# Substitutions in a minibinder against a DUF2867 domain-containing protein

The target is a DUF2867 domain-containing protein from Actinomycetes.

Target sequence: MTPPAAFEDRRTRVVAAPPAELWEVVAGLGGDRGWPGASLAWSVRGALDRLAGGSGHPRRRRDPDRLAPGDPVDSWQVEQVEPGRRLLLRSRMELPGTARLELVVEAAPDGGSRLVQRVSFVPDGRRGAAYWRAVAPLCRLVFGRQLAGIARAAERRAV

Starting binder: MDERLSKLRRFVARRERLARDILRAKDDGDGEEAAELVAEYFRAAPEFIDEVIDLDDEFWEAILQ

The predicted pose of the binder on its target:
């Protein structure tokens, strides 16, 4: 069986903040600073941990001000980073596939920014594909809330 | 095979409704209801996987779309 193509979900949001301010929010995600707009995501994560017998959400950040490939960002790991422009995270969770979150900061013509969020899942066979179809509706809402939270945090910094 | 596809579509629709209900419960500040709905959302997932794992390739192509 040929592995299925990645499931992808792409969102873009105009952000009323300069790219540098937006990047500061992106670069500071996780650890003690947390994730803007994360209330729903934490409720989902807690429920998953209870179902799997887990007992918490470790805050994991090596350096609160700098990202490097391999660094943990809570349940994510930095796969690639282009400072000021792009952060690619791979999930450390045991999933029937590989999940990635990509955040791209682009300049907009009026001095603001565009934040591009790409969420992808490469399933491990048909079981992984079925898993993703089952969880995707909730995941789409979680990541939508996250995108909005990051945008609002950046706008607050720029005031 | 139409029956299997219809069953899958109803399952996905139910999951979309549950996801919206979870969001509503969180927005309303009803944390206990939200937690119960999240638990229900994920409790059904293993049963879905078992039901569909043996479906033919044409059906799987429909799921992957």
């Amino acid at each position: 069986m040929t592995p299925p193509a990645a499931f992808e979900d792409r969102r873009t949001r105009v952000v009323a903040a300069p790219p540098a301010e937006l990047w500061e929010v992106v670069a500071g995600l996780g650890g003690d600073r947390g994730w803007p707009g994360a209330s729903l995501a934490w409720s989902v994560r807690g429920a998953l941990d209870r179902l799997a017998g887990g007992s918490g959400h470790p805050r994991r950040r090596r350096d609160p001000d700098r990202l490097a490939p391999g660094d943990p960002v809570d349940s994510w790991q930095v796969e690639q980073v282009e400072p000021g422009r792009r952060l690619l995270l791979r999930s450390r969770m045991e999933l029937p596939g590989t999940a990635r979150l990509e955040l791209v900061v682009e300049a907009a013509p009026d001095g603001g920014s565009r934040l591009v969020q790409r969420v992808s899942f490469v399933p491990d066979g048909r079981r992984g594909a079925a898993y993703w179809r089952a969880v995707a509706p909730l995941c789409r809402l979680v990541f939508g809330r996250q995108l909005a939270g990051i945008a609002r945090a950046a706008e607050r910094r720029a005031v | 095979m139409d029956e299997r596809l219809s069953k899958l579509r109803r399952f996905v629709a139910r999951r979309e409704r549950l996801a919206r209900d979870i969001l509503r419960a969180k927005d309303d500040g009803d944390g206990e209801e939200a937690a119960e709905l999240v638990a229900e959302y994920f409790r059904a997932a293993p049963e879905f996987i078992d039901e569909v794992i043996d479906l033919d390739d044409e059906f799987w192509e429909a799921i992957l779309q």

All structures are computed, and each effect comes from comparing modelled interfaces, not from measurement.

## L8Y

With L8Y, predicted affinity is much higher than for the starting binder. L8, in helix 1, has no steady target contact, and tyrosine only grazes target R133. Elsewhere, binder F48 gains packing against target R133 and A134, and binder A45 against target L51, while a few helix 1 contacts disappear. The benefit may therefore be indirect, through better seating of helix 2. This variant becomes the current lead.

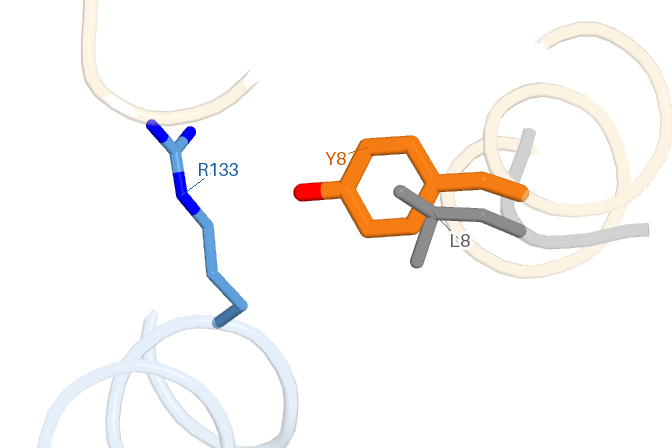
L8Y beside target R133, with the old side chain gray, the new one orange and target residues blue. Dashes in these pictures mark polar contacts in a single prediction; the discussion ignores those that don't recur across predictions.

## R20I + K26W

R20I + K26W ranks about level with the current lead and is not kept. In helix 1, isoleucine brushes target L141 just as arginine does. Tryptophan retains the lysine's packing against target L40 and adds S39, but the extra bulk brings no evident net gain.

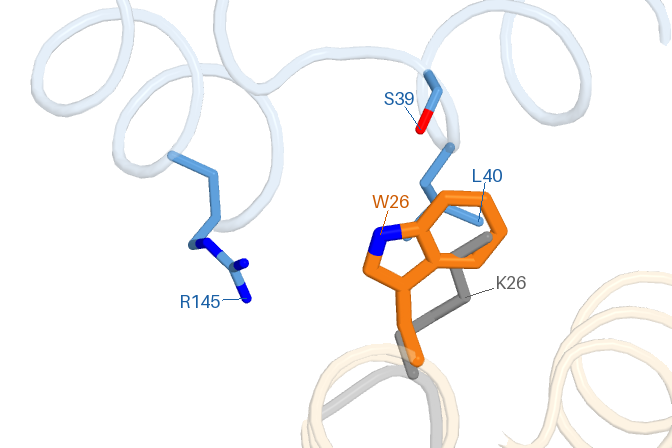
K26W with target S39, L40 and R145.

## I22D + D57Q

The I22D + D57Q variant is a much poorer predicted binder and has no reliable bound structure. In the current lead, I22 in helix 1 lies against target L40 and L138, and D57 in helix 3 forms a salt bridge with target R126. Placing a charge among leucines and neutralizing a salt bridge could each be costly.

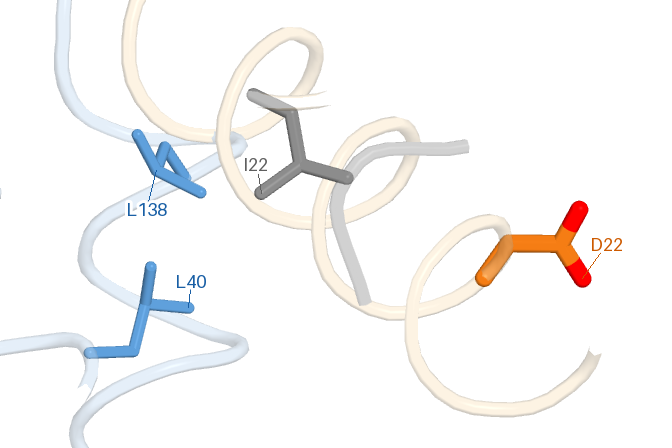
I22D near target L40 and L138, with the variant laid onto the earlier design's pose.

## Y8F + L64A

Predicted affinity is lower for Y8F + L64A. Phenylalanine sits more closely against target R133 than tyrosine does, whereas alanine in helix 3 gives up the leucine's light contact with target A129 and R133. Either the missing hydroxyl or the shortened side chain could be responsible, and the binder keeps Y8 and L64.

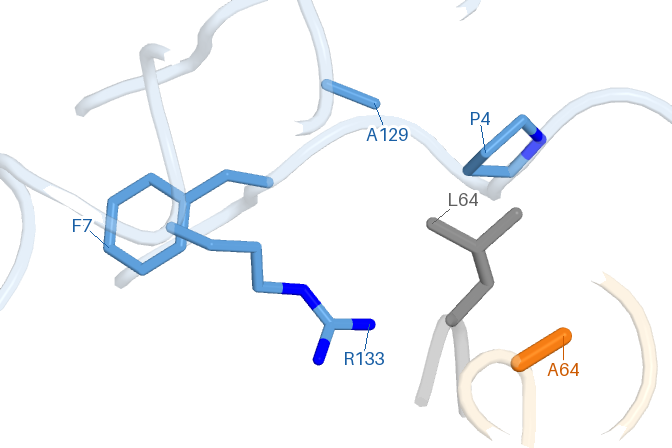
L64A with target P4, F7, A129 and R133.

## R20L + D27W

R20L + D27W ranks far lower, and its placement on the target is uncertain. Binder R20 only skims target L141, but D27, also in helix 1, pairs with target R145. Because isoleucine is tolerated at position 20 in an earlier variant, loss of the salt bridge to a bulky ring is the likelier cause.

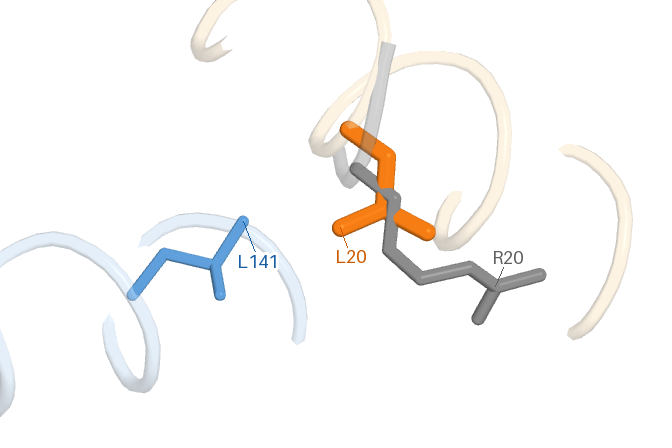
R20L beside target L141.

## K26M + P46M

For K26M + P46M, predicted affinity is far lower, with no dependable binding mode. In the current lead, K26 contacts target L40, and P46 in helix 2 rests on target L51. The earlier tolerance of tryptophan at position 26 points toward the proline, whose rigid ring may shape helix 2 as well as supply contact.

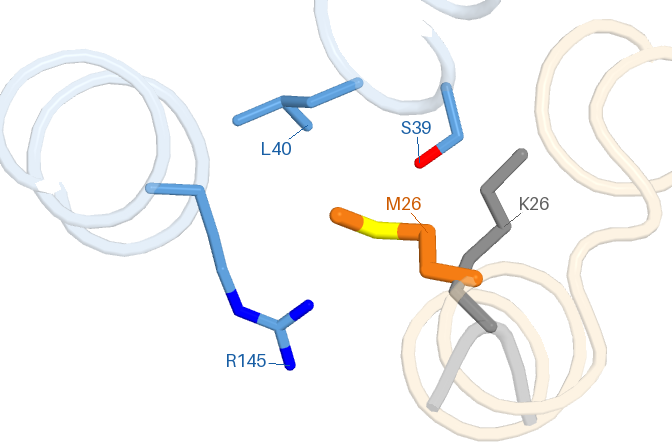
K26M with target S39, L40 and R145.

## R15F + V38L

R15F + V38L gives a better predicted binder. In helix 1, phenylalanine gives up the arginine's hydrogen bond to the backbone of target A134 but still packs against that residue. In helix 2, the longer leucine settles against target V44, which valine hardly reaches. Both plausibly suit these nonpolar surfaces, though their contributions cannot be separated. The pair joins Y8 in the current lead.

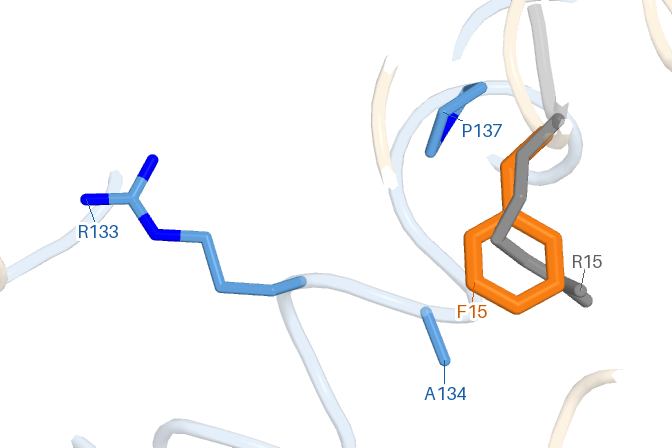
R15F with target R133, A134 and P137.

## L23I + A62L

L23I + A62L ranks higher, and both substitutions are carried forward. Isoleucine in helix 1 meets the same target residues as leucine, L141 and R145, while position 62 in helix 3 has no steady contact before or after. Binder K26 loses a hydrogen bond to target S43, and binder L38 its packing against target V44. The contacts do not explain the gain.

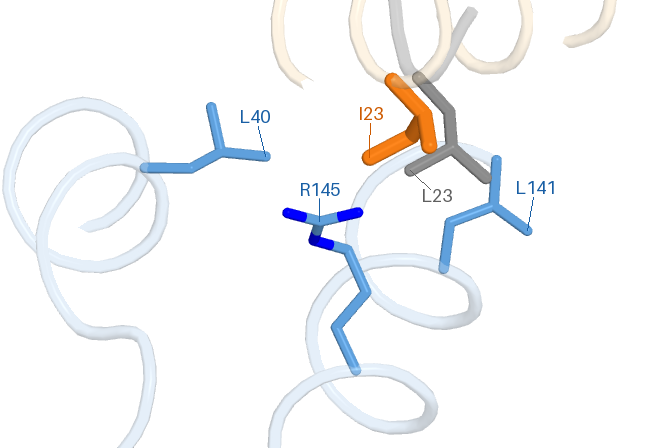
L23I with target L40, L141 and R145.

## F15Y + L38Y

Predicted affinity is much lower with F15Y + L38Y, and the complex cannot be modelled with confidence. In the current lead, F15 covers target A134 and P137, and L38 lies against target S43. A hydroxyl may be poorly accommodated at the first site, or a large ring may crowd the second.

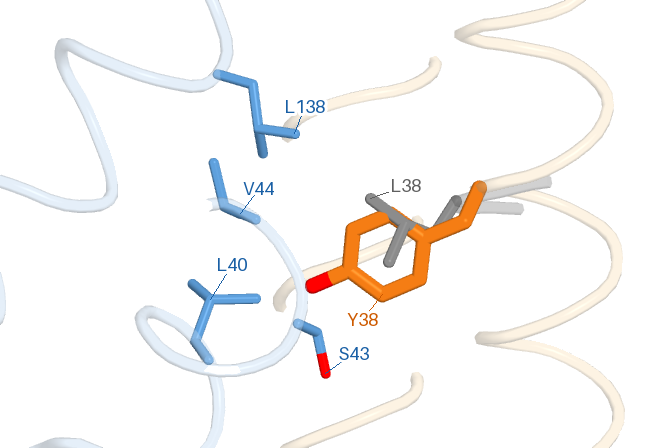
L38Y with target L40, S43, V44 and L138.

## D27E + A45V

D27E + A45V leaves predicted affinity essentially unchanged, so the current lead stands. Glutamate preserves the salt bridge to target R145. In helix 2, valine contacts target A134 in place of the alanine's partner, L51. Packing is gained at target S39, L40 and V44 and lost at P137, L138 and L51, which suggests an even trade.

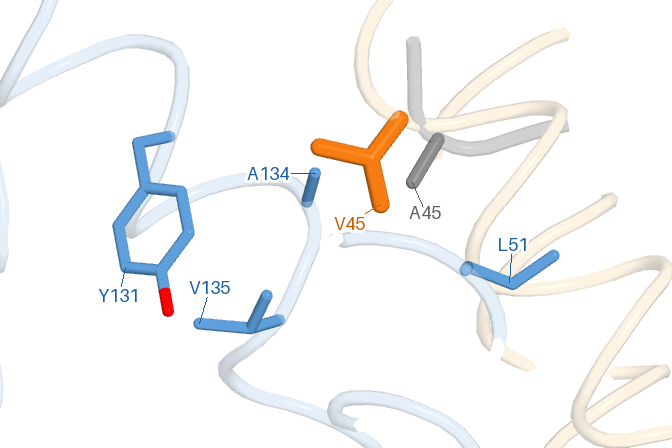
A45V with target L51, Y131, A134 and V135.

## D27E + I53L

D27E + I53L is a far poorer predicted binder. The bridge to target R145 persists, and leucine in helix 2 touches target R126 and R127 as isoleucine does. However, binder I22 loses its packing against target L138, and binder F48 against target A130. Since D27E is tolerated alongside A45V, the altered branching at position 53 is the stronger suspect.

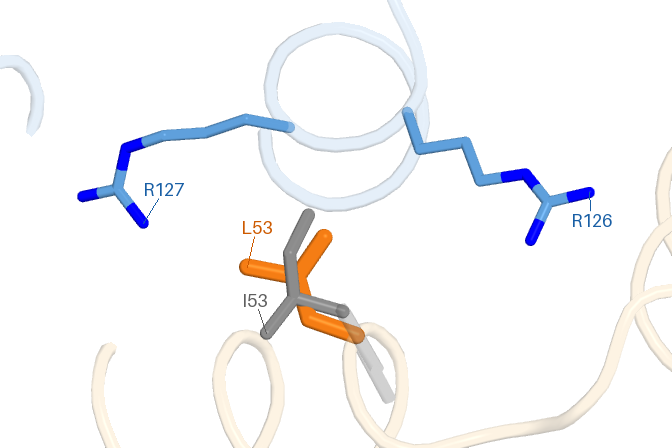
I53L with target R126 and R127.

## R4F + D27E

The R4F + D27E variant ranks much lower and yields no trustworthy bound structure. Binder R4, early in helix 1, has no steady target contact, and glutamate can reach target R145 in other variants. Contacts offer no explanation, although exposing a hydrophobic ring in place of a charge could affect the binder itself.

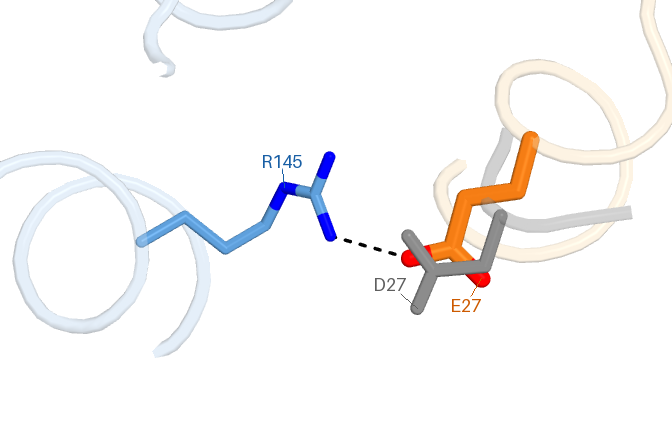
D27E beside target R145.

## E61M

E61M alone gives lower predicted affinity. Neither side chain at this helix 3 position makes steady contact with the target. The effect is presumably indirect, perhaps through the loss of a surface charge.

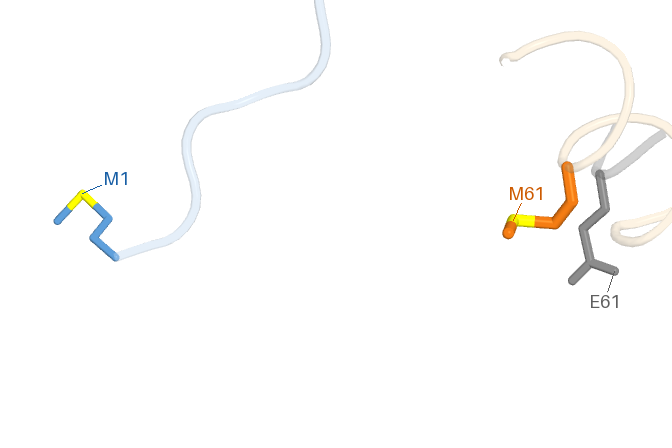
E61M with target M1.

## V52A

With V52A, the binder ranks far lower. Valine and alanine at this helix 2 position both touch target A130 only lightly. Yet binder F15 and A45 lose packing against target P137 and L51, respectively, and binder Y41 loses its hydrogen bond to the backbone of target L138. The valine probably supports the arrangement of the helices that present these residues.

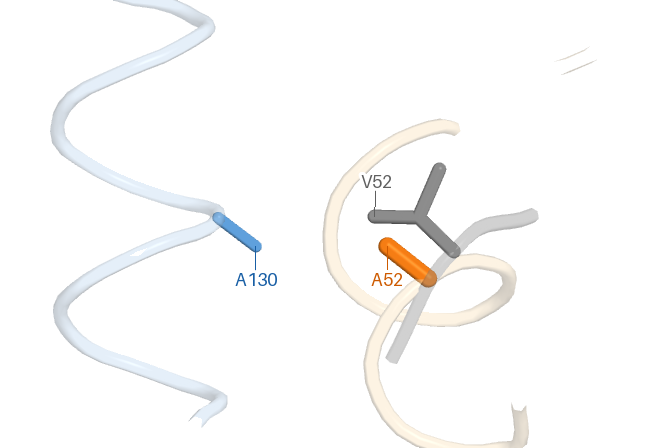
V52A beside target A130.

## R4F + A45V

R4F + A45V is about as good a predicted binder as the current lead and is not adopted. F4 makes no steady contact, and V45 again exchanges target L51 for A134. Binder K26 gains contacts with target S39 and S43, while helix 1 loses packing at target P137 and L138. R4F and D27E are thus each tolerated with A45V, so their poor result together cannot be assigned to either alone.

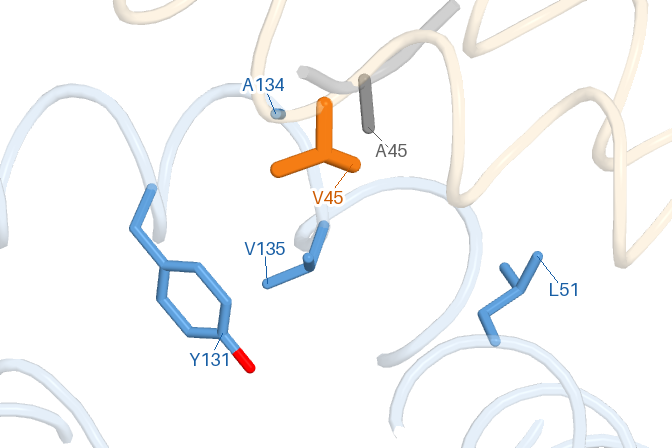
A45V with target L51, Y131, A134 and V135.

## F42Y + D57E

Predicted affinity is lower for F42Y + D57E. Binder F42, in helix 2, spans target A47, L48, L51 and L138, whereas tyrosine retains only L48. Binder Y41 also loses its hydrogen bond to target L138. Glutamate maintains the bridge to target R126, so the likelier problem is a polar hydroxyl in a hydrophobic site.

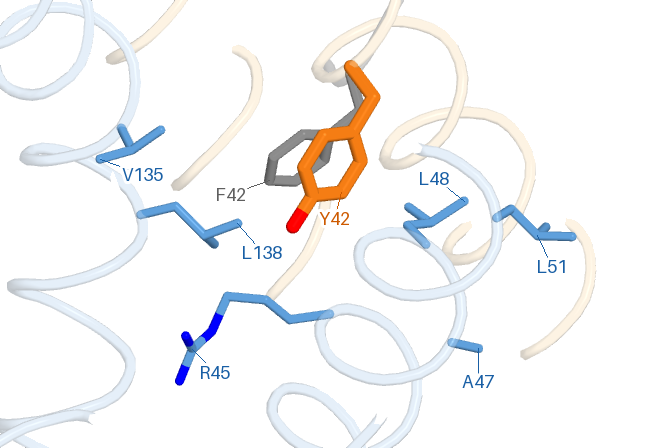
F42Y with target R45, A47, L48, L51, V135 and L138.

## I23Y + K26Q

I23Y + K26Q ranks about the same, and the current lead is retained. Tyrosine extends the isoleucine's contacts with target L141 and R145 to L40, L138 and V142. Glutamine trades the lysine's hydrogen bond with target S39 for packing against L40. Binder I22 no longer packs against target L138, so the ring may partly replace existing contact instead of adding to it.

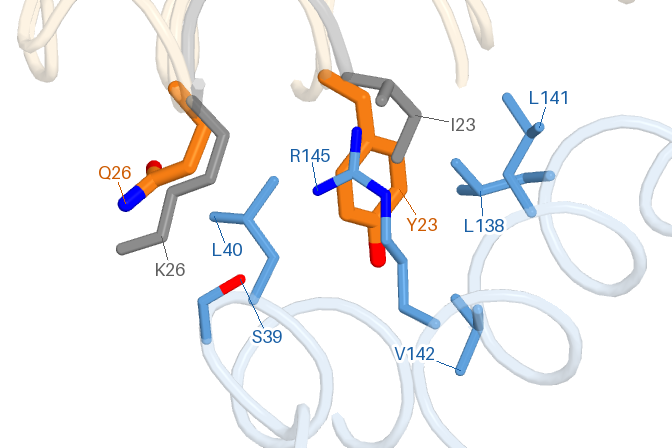
I23Y + K26Q with target S39, L40, L138, L141, V142 and R145.

## Y41K + F42Y

Y41K + F42Y makes a much poorer predicted binder, with no well-defined position on the target. Binder Y41, in helix 2, packs against target A134 and L138 and hydrogen-bonds to their backbones. A flexible, charged lysine is unlikely to reproduce both roles, and it probably compounds the packing loss seen earlier with Y42.

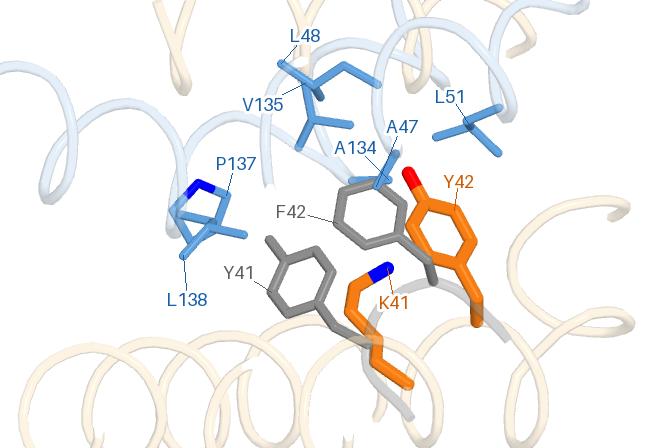
Y41K + F42Y with target A47, L48, L51, A134, V135, P137 and L138, the variant laid onto the earlier design's pose.

## Final design and target preferences

The best design carries L8Y + R15F + L23I + V38L + A62L. Its predicted affinity is much higher than that of the starting binder, and its interface is modelled with confidence.

Final binder: MDERLSKYRRFVARFERLARDIIRAKDDGDGEEAAELLAEYFRAAPEFIDEVIDLDDEFWELILQ

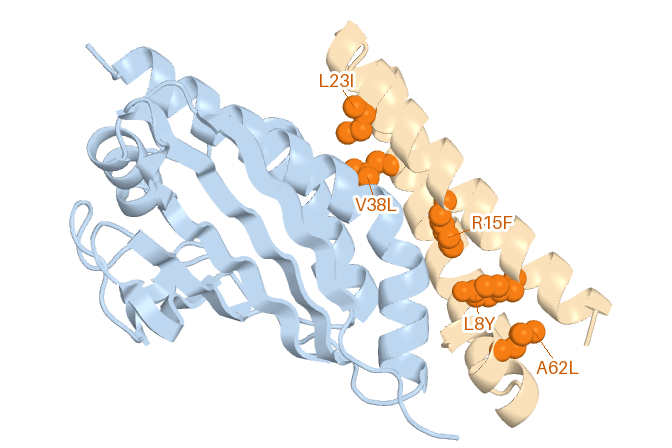
The final complex, with the target pale blue, the binder pale orange and side chains that differ from the start as orange spheres.

The predictions favor a largely hydrophobic face against the target's helices. Binder F42, A45, P46 and I49 surround target L51, while F15, A19, I22 and I23 follow target A134, P137, L138 and L141. Binder Y41 supplies both an aromatic ring and backbone-directed hydrogen bonds. Binder F48, I53 and W60 cover the stretch from target R126 to A134, and L38 meets target S43. Aspartates at binder positions 27 and 57 pair with target R145 and R126; glutamate keeps these bridges, but no variant containing it improves on the current lead.

Binder Y8 and V52 are favored despite little direct contact, as is E61 with no steady contact, whereas positions 20, 23, 26 and 45 accept some variation. The predictions argue against shrinking V52 and, less certainly because the evidence comes from paired substitutions, against charges at 22 or 41, tyrosine at 15, 38 or 42, replacing P46 or I53, and removing either salt bridge.